How does a nanobody grip a surface where greasy side chains lie right beside charged ones? It has to cover the nonpolar atoms while leaving each charge with a partner or with water. That is the problem posed by this target, an AlpA family transcriptional regulator from Desulfuromonadales. All structures and outcomes here are computed, and none has been measured.

Target sequence: MKTQTRDNKNTETPATAEPFVSVKIAAEFLGIPENTCYKLALSRKVPSYKAGKLRRFKLSELAAWMESNRVAAGE

Starting nanobody: DVQLVESGGGLVQAGGSLGLSCAASGTTIRNQSMGWYRQAPGKQREMVATSFALGYTRYADSAKGRFTISRDNAKNTVYLQMNSLKPEDTAVYYCNYILDTGFGPPDDYWGQGTQVTVSS

In silico complex, binder last:
Amino acid sequence: MKTQTRDNKNTETPATAEPFVSVKIAAEFLGIPENTCYKLALSRKVPSYKAGKLRRFKLSELAAWMESNRVAAGE
Amino acid sequence: DVQLVESGGGLVQAGGSLGLSCAASGTTIRNQSMGWYRQAPGKQREMVATSFALGYTRYADSAKGRFTISRDNAKNTVYLQMNSLKPEDTAVYYCNYILDTGFGPPDDYWGQGTQVTVSS
Repeated sequence: MKTQTRDNKNTETPATAEPFVSVKIAAEFLGIPENTCYKLALSRKVPSYKAGKLRRFKLSELAAWMESNRVAAGE
Repeated sequence: DVQLVESGGGLVQAGGSLGLSCAASGTTIRNQSMGWYRQAPGKQREMVATSFALGYTRYADSAKGRFTISRDNAKNTVYLQMNSLKPEDTAVYYCNYILDTGFGPPDDYWGQGTQVTVSS
């Protein structure tokens, strides 16, 4: 199927192939300012990984985090 | 030497549809963020739609339900299908590509822009 993932529809992404992204991309994904995203990571409010001074993120984990903060309509 | 070539802009009547495309060269778009921004006269540039790795997308509130971003990794191209266009959608639309390895500062790349004009 691929060492180079085809355009994915969320069904066949190798678990070891998910890229780490910078705080810039994480913030854009979450729709928040970059500095806010960094502060959330520092206070351990959003999932992240440390690489020395750098913070790294996985989009799948950010998506799950957003879903865990969901406030359902009409509840 | 990343290059982005936009196409598909033009003049369209309100209520009509228009498809934009952005072909990238000098890089591969798989696993990178690509998207569309627009700037109307006298206004700040604003995000319209962004395609992320793994098929995630994000839309501005003004675009939801009318615009669809998609990508074709084999053609190294991102698309924006715009339906139900309004005069308020008149702007220069820019393709954006962010080269991000997650291990250093990301690099932004922008196309030259394509004019979309929606007449009433």

Numbering runs sequentially along each chain, not by an antibody scheme. Mutations are always in the binder, and each trial is made from and compared with the parent, the best design so far.

What follows from Ala53→Met in CDR2 with Thr101→Asp, Phe103→Trp and Pro106→Trp in CDR3? Ala53 grazes target Pro19 and Leu59, Thr101 has no lasting contact, Phe103 brushes target Leu54 and Arg56, and Pro106 rests on target Lys24.

The variant ranks higher and becomes the parent. Met53 packs on target Pro19, Trp103 on Ala51 and Arg56, and Trp106 on Lys24, while Asp101 only skims Phe20 and Arg56. Binder Arg58 now reaches target Gly31, and the Gly102 backbone hydrogen-bonds to target Arg56. Larger side chains probably fill spare room, though no single mutation can take the credit.

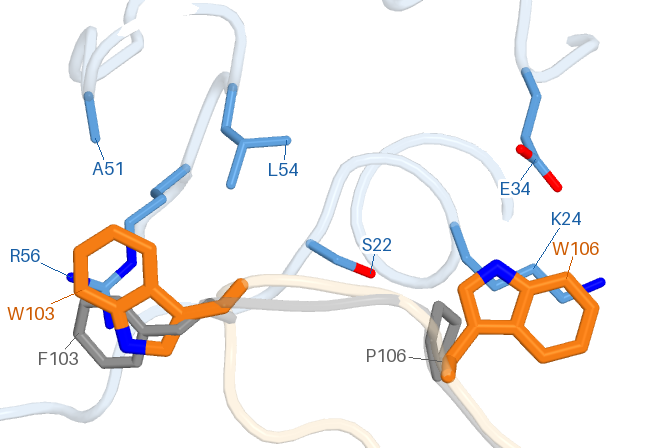
Pro106→Trp and Phe103→Trp near target Lys24, Ala51 and Arg56, with old side chains gray, new ones orange and target residues blue. These views use one predicted model apiece and draw its polar contacts as dashes; only those that persist from model to model count as bonds in the text.

What about Met53→Ile with Asp100→Trp? Met53 lies on target Pro19. Asp100, in CDR3, hydrogen-bonds to the side chain and backbone of target Ser22 and touches Ile25.

Predicted affinity falls sharply, and no reliable pose emerges. Tryptophan cannot accept hydrogen bonds as a carboxylate does, a plausible cause, although the branched isoleucine may also contribute.

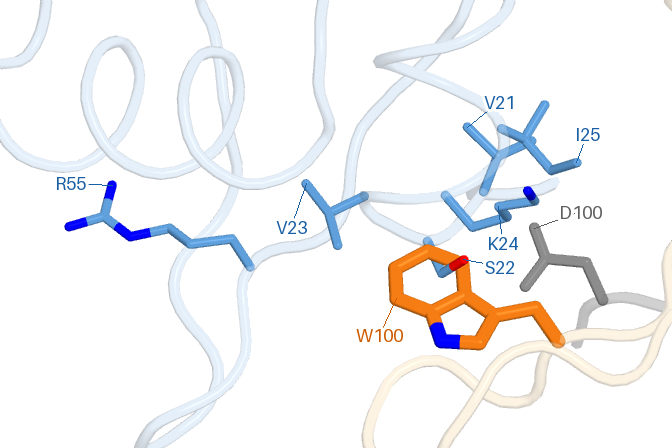
Asp100→Trp, overlaid on the parent's pose, near target Ser22 and Ile25.

How does Arg58→Tyr fare in CDR2? The arginine hydrogen-bonds to the backbone of target Glu28 and lies against Gly31.

It ranks far lower, with no dependable placement on the target. A flexible, positive side chain likely suits the backbone oxygen at this helix end better than a rigid ring does.

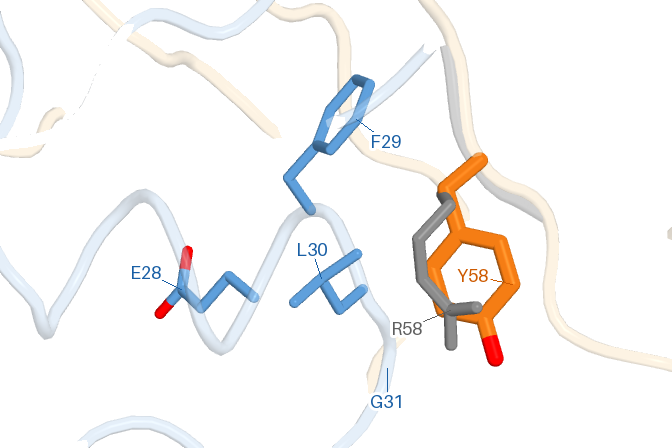
Arg58→Tyr, overlaid on the parent's pose, near target Glu28 and Gly31.

And Phe52→Glu? This CDR2 ring sits among target Ile25, Glu28, Phe29 and Leu59.

Predicted affinity falls steeply, and the binding mode becomes uncertain. The mutation presumably puts a charge into a mostly nonpolar patch, next to the target's own negative Glu28.

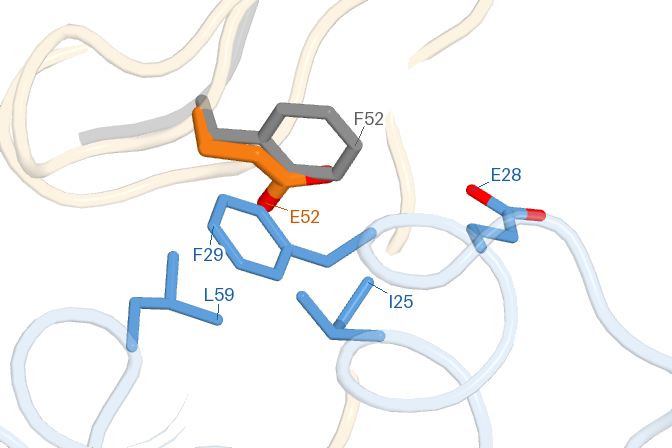
Phe52→Glu, overlaid on the parent's pose, among target Ile25, Glu28, Phe29 and Leu59.

Suppose the mutations are Phe52→Leu and Leu54→Phe. Phe52 covers that same patch, and binder Leu54 leans on target Glu18. What is the result?

The pair ranks far lower and yields no trustworthy complex. Leucine may cover the patch less fully, or the new ring may crowd target Glu18; this trial cannot separate the two.

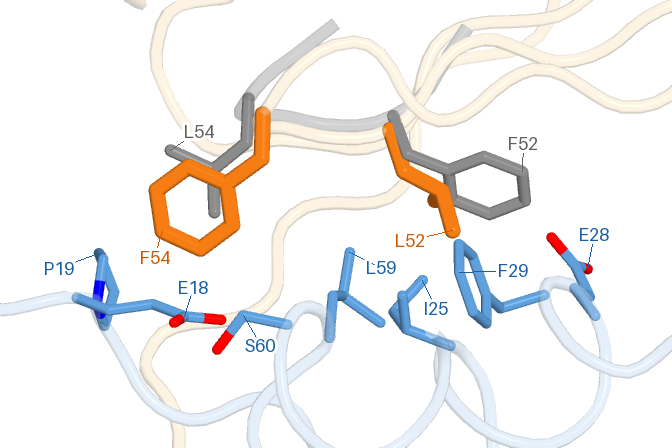
Phe52→Leu and Leu54→Phe, overlaid on the parent's pose, near target Phe29 and Glu18.

What does Trp106→Asp do, where the indole lies against target Lys24?

It ranks lower, and the pose moves. Asp106 still touches target Lys24 and hydrogen-bonds to Ser22. Binder Ser33 gains packing on target Ile25, Thr50 a hydrogen bond to target Glu28, and Asp100 a salt bridge to target Arg56. However, hydrogen bonds are lost from binder Arg58, Asp100 and Gly102 to target Glu28, Ser22 and Arg56, respectively. A broad ring along the lysine's carbon chain seems more useful than an opposite charge.

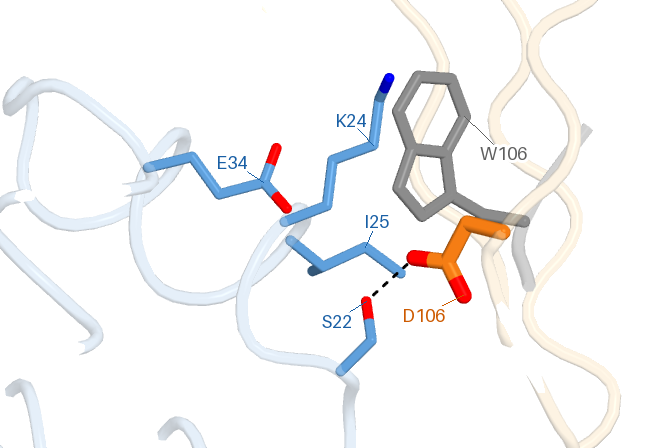
Trp106→Asp near target Ser22 and Lys24.

What comes of Ser33→Leu with Phe52→Leu? Ser33, in CDR1, only grazes target Ile25, which Phe52 also contacts along with Glu28, Phe29 and Leu59.

Predicted affinity falls a long way, and the binder finds no settled position. Both variants with Leu52 have now fared badly, which casts suspicion on losing the ring, though Leu33 could also be too bulky.

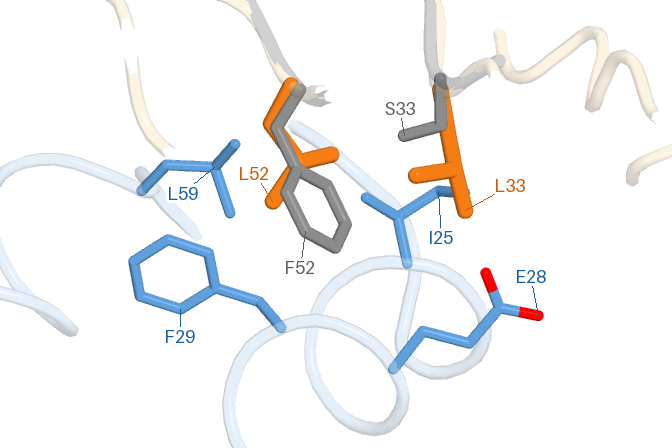
Phe52→Leu and Ser33→Leu, overlaid on the parent's pose, near target Ile25 and Phe29.

How do Ser33→Leu, Tyr56→Phe, Ile98→Leu and Asp100→Gln work together? Ser33 brushes target Ile25, and Tyr56 in CDR2 covers target Phe29, Leu59, Ser60 and Ala63. In CDR3, Ile98 meets target Lys24 and Ile25, and Asp100 bonds to target Ser22.

This design ranks far lower, without a credible pose. The longer, neutral glutamine may miss target Ser22, but any of the four mutations could be responsible.

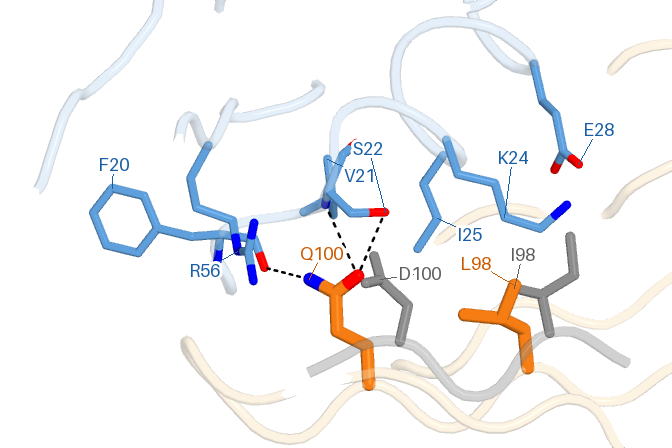
Asp100→Gln and Ile98→Leu near target Ser22, Lys24 and Ile25.

What if Trp103→Phe and Trp106→Pro restore two starting residues? Trp103 contacts target Ala51 and Arg56, and Trp106 contacts Lys24.

Predicted affinity falls and the binder shifts. Phe103 keeps target Arg56 but not Ala51, while Pro106 still meets Lys24. At least one tryptophan evidently helps, perhaps through its larger surface.

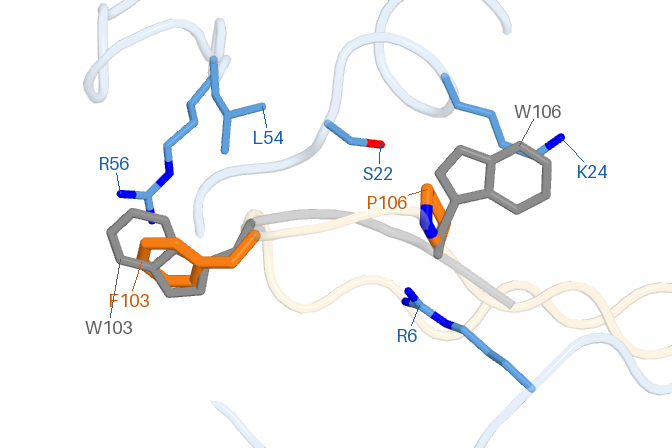
Trp103→Phe and Trp106→Pro near target Arg56 and Lys24, with the parent overlaid on the new pose.

Where do Tyr56→Ile and Gly102→Leu lead? Tyr56 spans target Phe29, Leu59, Ser60 and Ala63, and the backbone of Gly102 in CDR3 bonds to target Arg56.

The variant ranks much lower, and its placement is unresolved. Isoleucine lacks the ring's reach, and leucine may disfavor a loop shape that glycine allows; either could explain it.

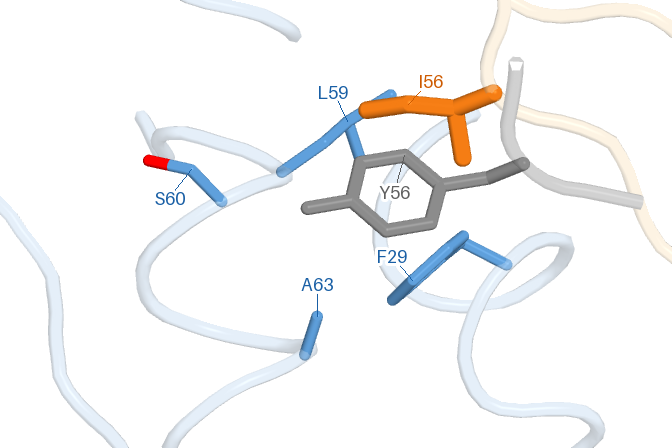
Tyr56→Ile near target Phe29, Leu59, Ser60 and Ala63.

What happens with Phe52→Asp, in the patch formed by target Ile25, Glu28, Phe29 and Leu59?

Predicted affinity again falls heavily, with no convincing pose. As with glutamate, the likely cost is lost nonpolar cover and a negative charge beside target Glu28.

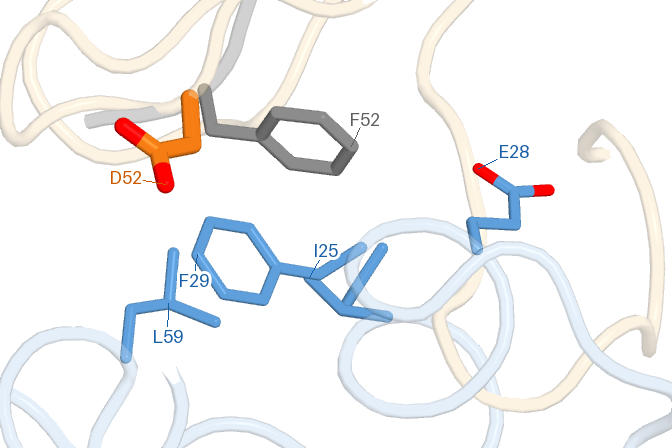
Phe52→Asp, overlaid on the parent's pose, among target Ile25, Glu28, Phe29 and Leu59.

How about Ser33→Thr, where the serine makes only glancing contact with target Ile25?

Predicted affinity rises, and this design becomes the parent. Thr33 packs against target Ile25. One added methyl group probably closes a small gap while keeping the hydroxyl, whereas leucine, tried only alongside other mutations, may be too large.

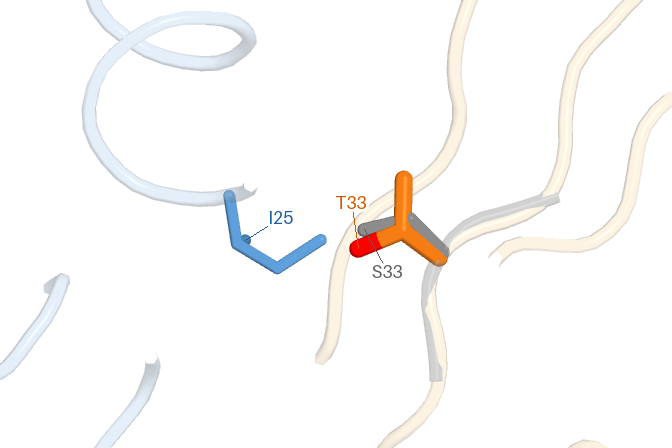
Ser33→Thr beside target Ile25, with the previous parent overlaid on the new pose.

What is the effect of Gly104→Ser and Pro105→Asn in CDR3? Gly104 just brushes target Ser22, and Pro105 has no persistent contact.

The variant ranks higher, so both mutations carry forward. Ser104 now rests on target Leu54, and Asn105 still has no steady partner. Meanwhile Thr33 loses its packing on target Ile25, and Trp103 its contact with target Ala51. The contacts alone do not explain the gain; a more favorable loop shape is one possibility.

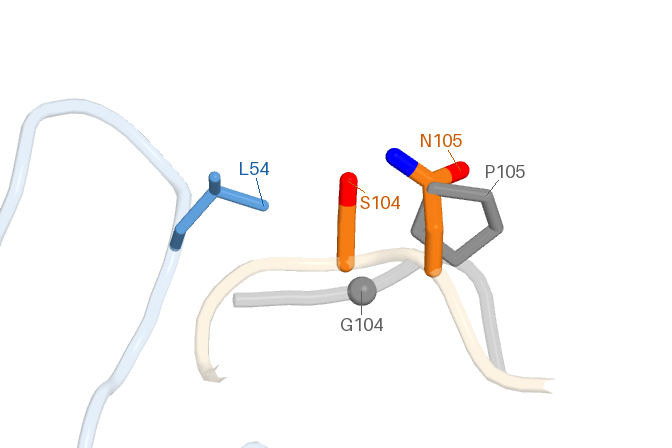
Gly104→Ser and Pro105→Asn near target Leu54.

How does binder Tyr56→Arg turn out? In this parent the tyrosine touches target Thr5 and Arg6 as well as Phe29, Leu59, Ser60 and Ala63.

It ranks lower, in an altered pose. The new arginine keeps only target Phe29 and Ser60. A slender, charged side chain probably covers this largely nonpolar surface less well than a ring.

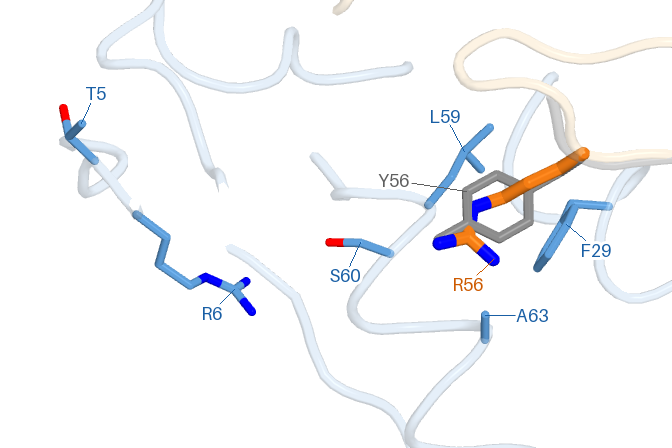
Tyr56→Arg near target Arg6, Phe29, Leu59 and Ser60.

What results from Gly55→Phe, Thr57→Pro and Tyr59→Phe in CDR2, plus Trp106→Leu? Gly55 skims target Arg6 and Asp7, Thr57 skims Gln4 and Thr5, and Tyr59 skims Met1. Trp106 now lies along target Ser22, Val23 and Lys24.

Predicted affinity falls drastically, leaving no well-defined complex. Replacing a glycine and adding a proline may distort CDR2, and leucine offers less surface than tryptophan, but the causes cannot be separated.

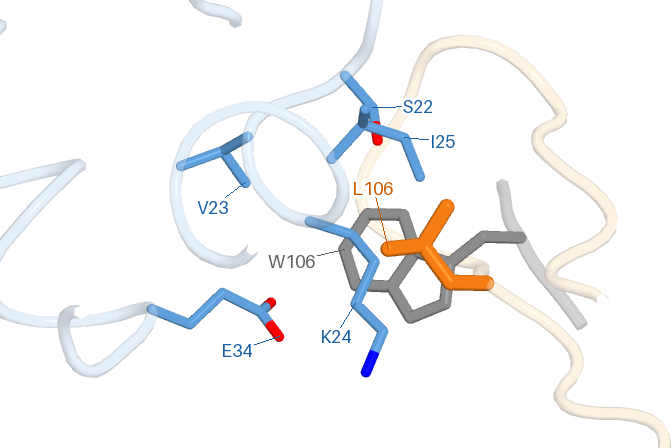
Trp106→Leu, overlaid on the parent's pose, near target Ser22, Val23 and Lys24.

And what of Phe52→Leu, Met53→Trp, Tyr59→Ile and Ile98→Arg? Phe52 occupies its patch around target Phe29, Met53 sits on target Pro19, and Tyr59 grazes target Met1. Ile98 contacts target Lys24, Ile25 and Glu28.

The combination ranks far lower and has no reliable pose. It removes the Phe52 ring and brings a positive charge near target Lys24, both plausible costs, though neither is tested alone here.

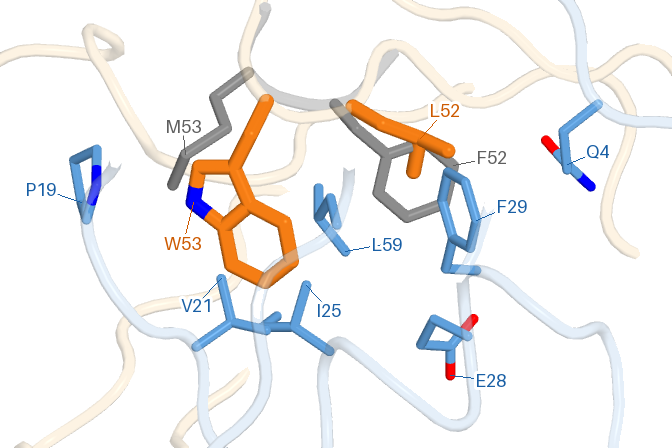
Phe52→Leu and Met53→Trp, overlaid on the parent's pose, near target Phe29 and Pro19.

The best design carries Ser33→Thr, Ala53→Met, Thr101→Asp, Phe103→Trp, Gly104→Ser, Pro105→Asn and Pro106→Trp. It ranks far higher than the start, and its interface is predicted with moderate confidence.

Final nanobody: DVQLVESGGGLVQAGGSLGLSCAASGTTIRNQTMGWYRQAPGKQREMVATSFMLGYTRYADSAKGRFTISRDNAKNTVYLQMNSLKPEDTAVYYCNYILDDGWSNWDDYWGQGTQVTVSS

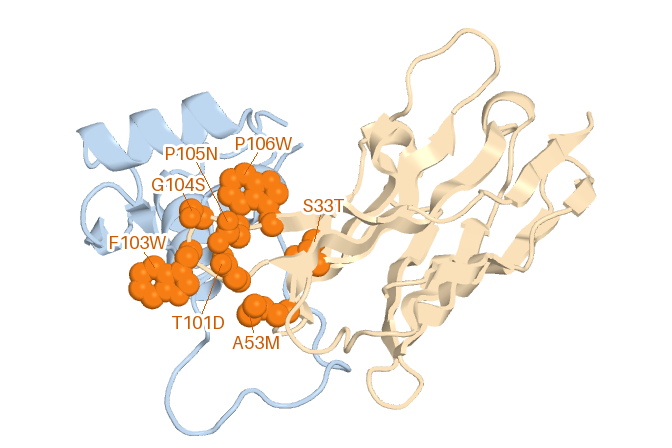
The final complex, with the target pale blue, the binder pale orange and side chains that differ from the start as orange spheres.

What, then, does this target want? The predictions favor aromatic rings at binder positions 52 and 56, covering the helical patch around target Ile25, Phe29 and Leu59. They also favor Arg58 at the backbone of target Glu28, a small threonine at 33, and tryptophans at 103 and 106, against target Arg56 and Lys24, though the case for 106 is clearer.

The best model has further contacts whose individual worth is untested. Binder Met53 packs on target Pro19, Ile98 on target Ile25, and Ser104 on target Leu54. Binder Asp100 hydrogen-bonds to target Ser22, the Gly102 backbone to target Arg56, and framework Tyr37 to target Glu28, while Asp108 forms a salt bridge with target Lys24.

The predictions argue against acids at binder positions 52 or 106, arginine at 56 and tyrosine at 58. Leucine at 33 or 52 and replacements for Asp100 also look risky, although they were only tried in combination.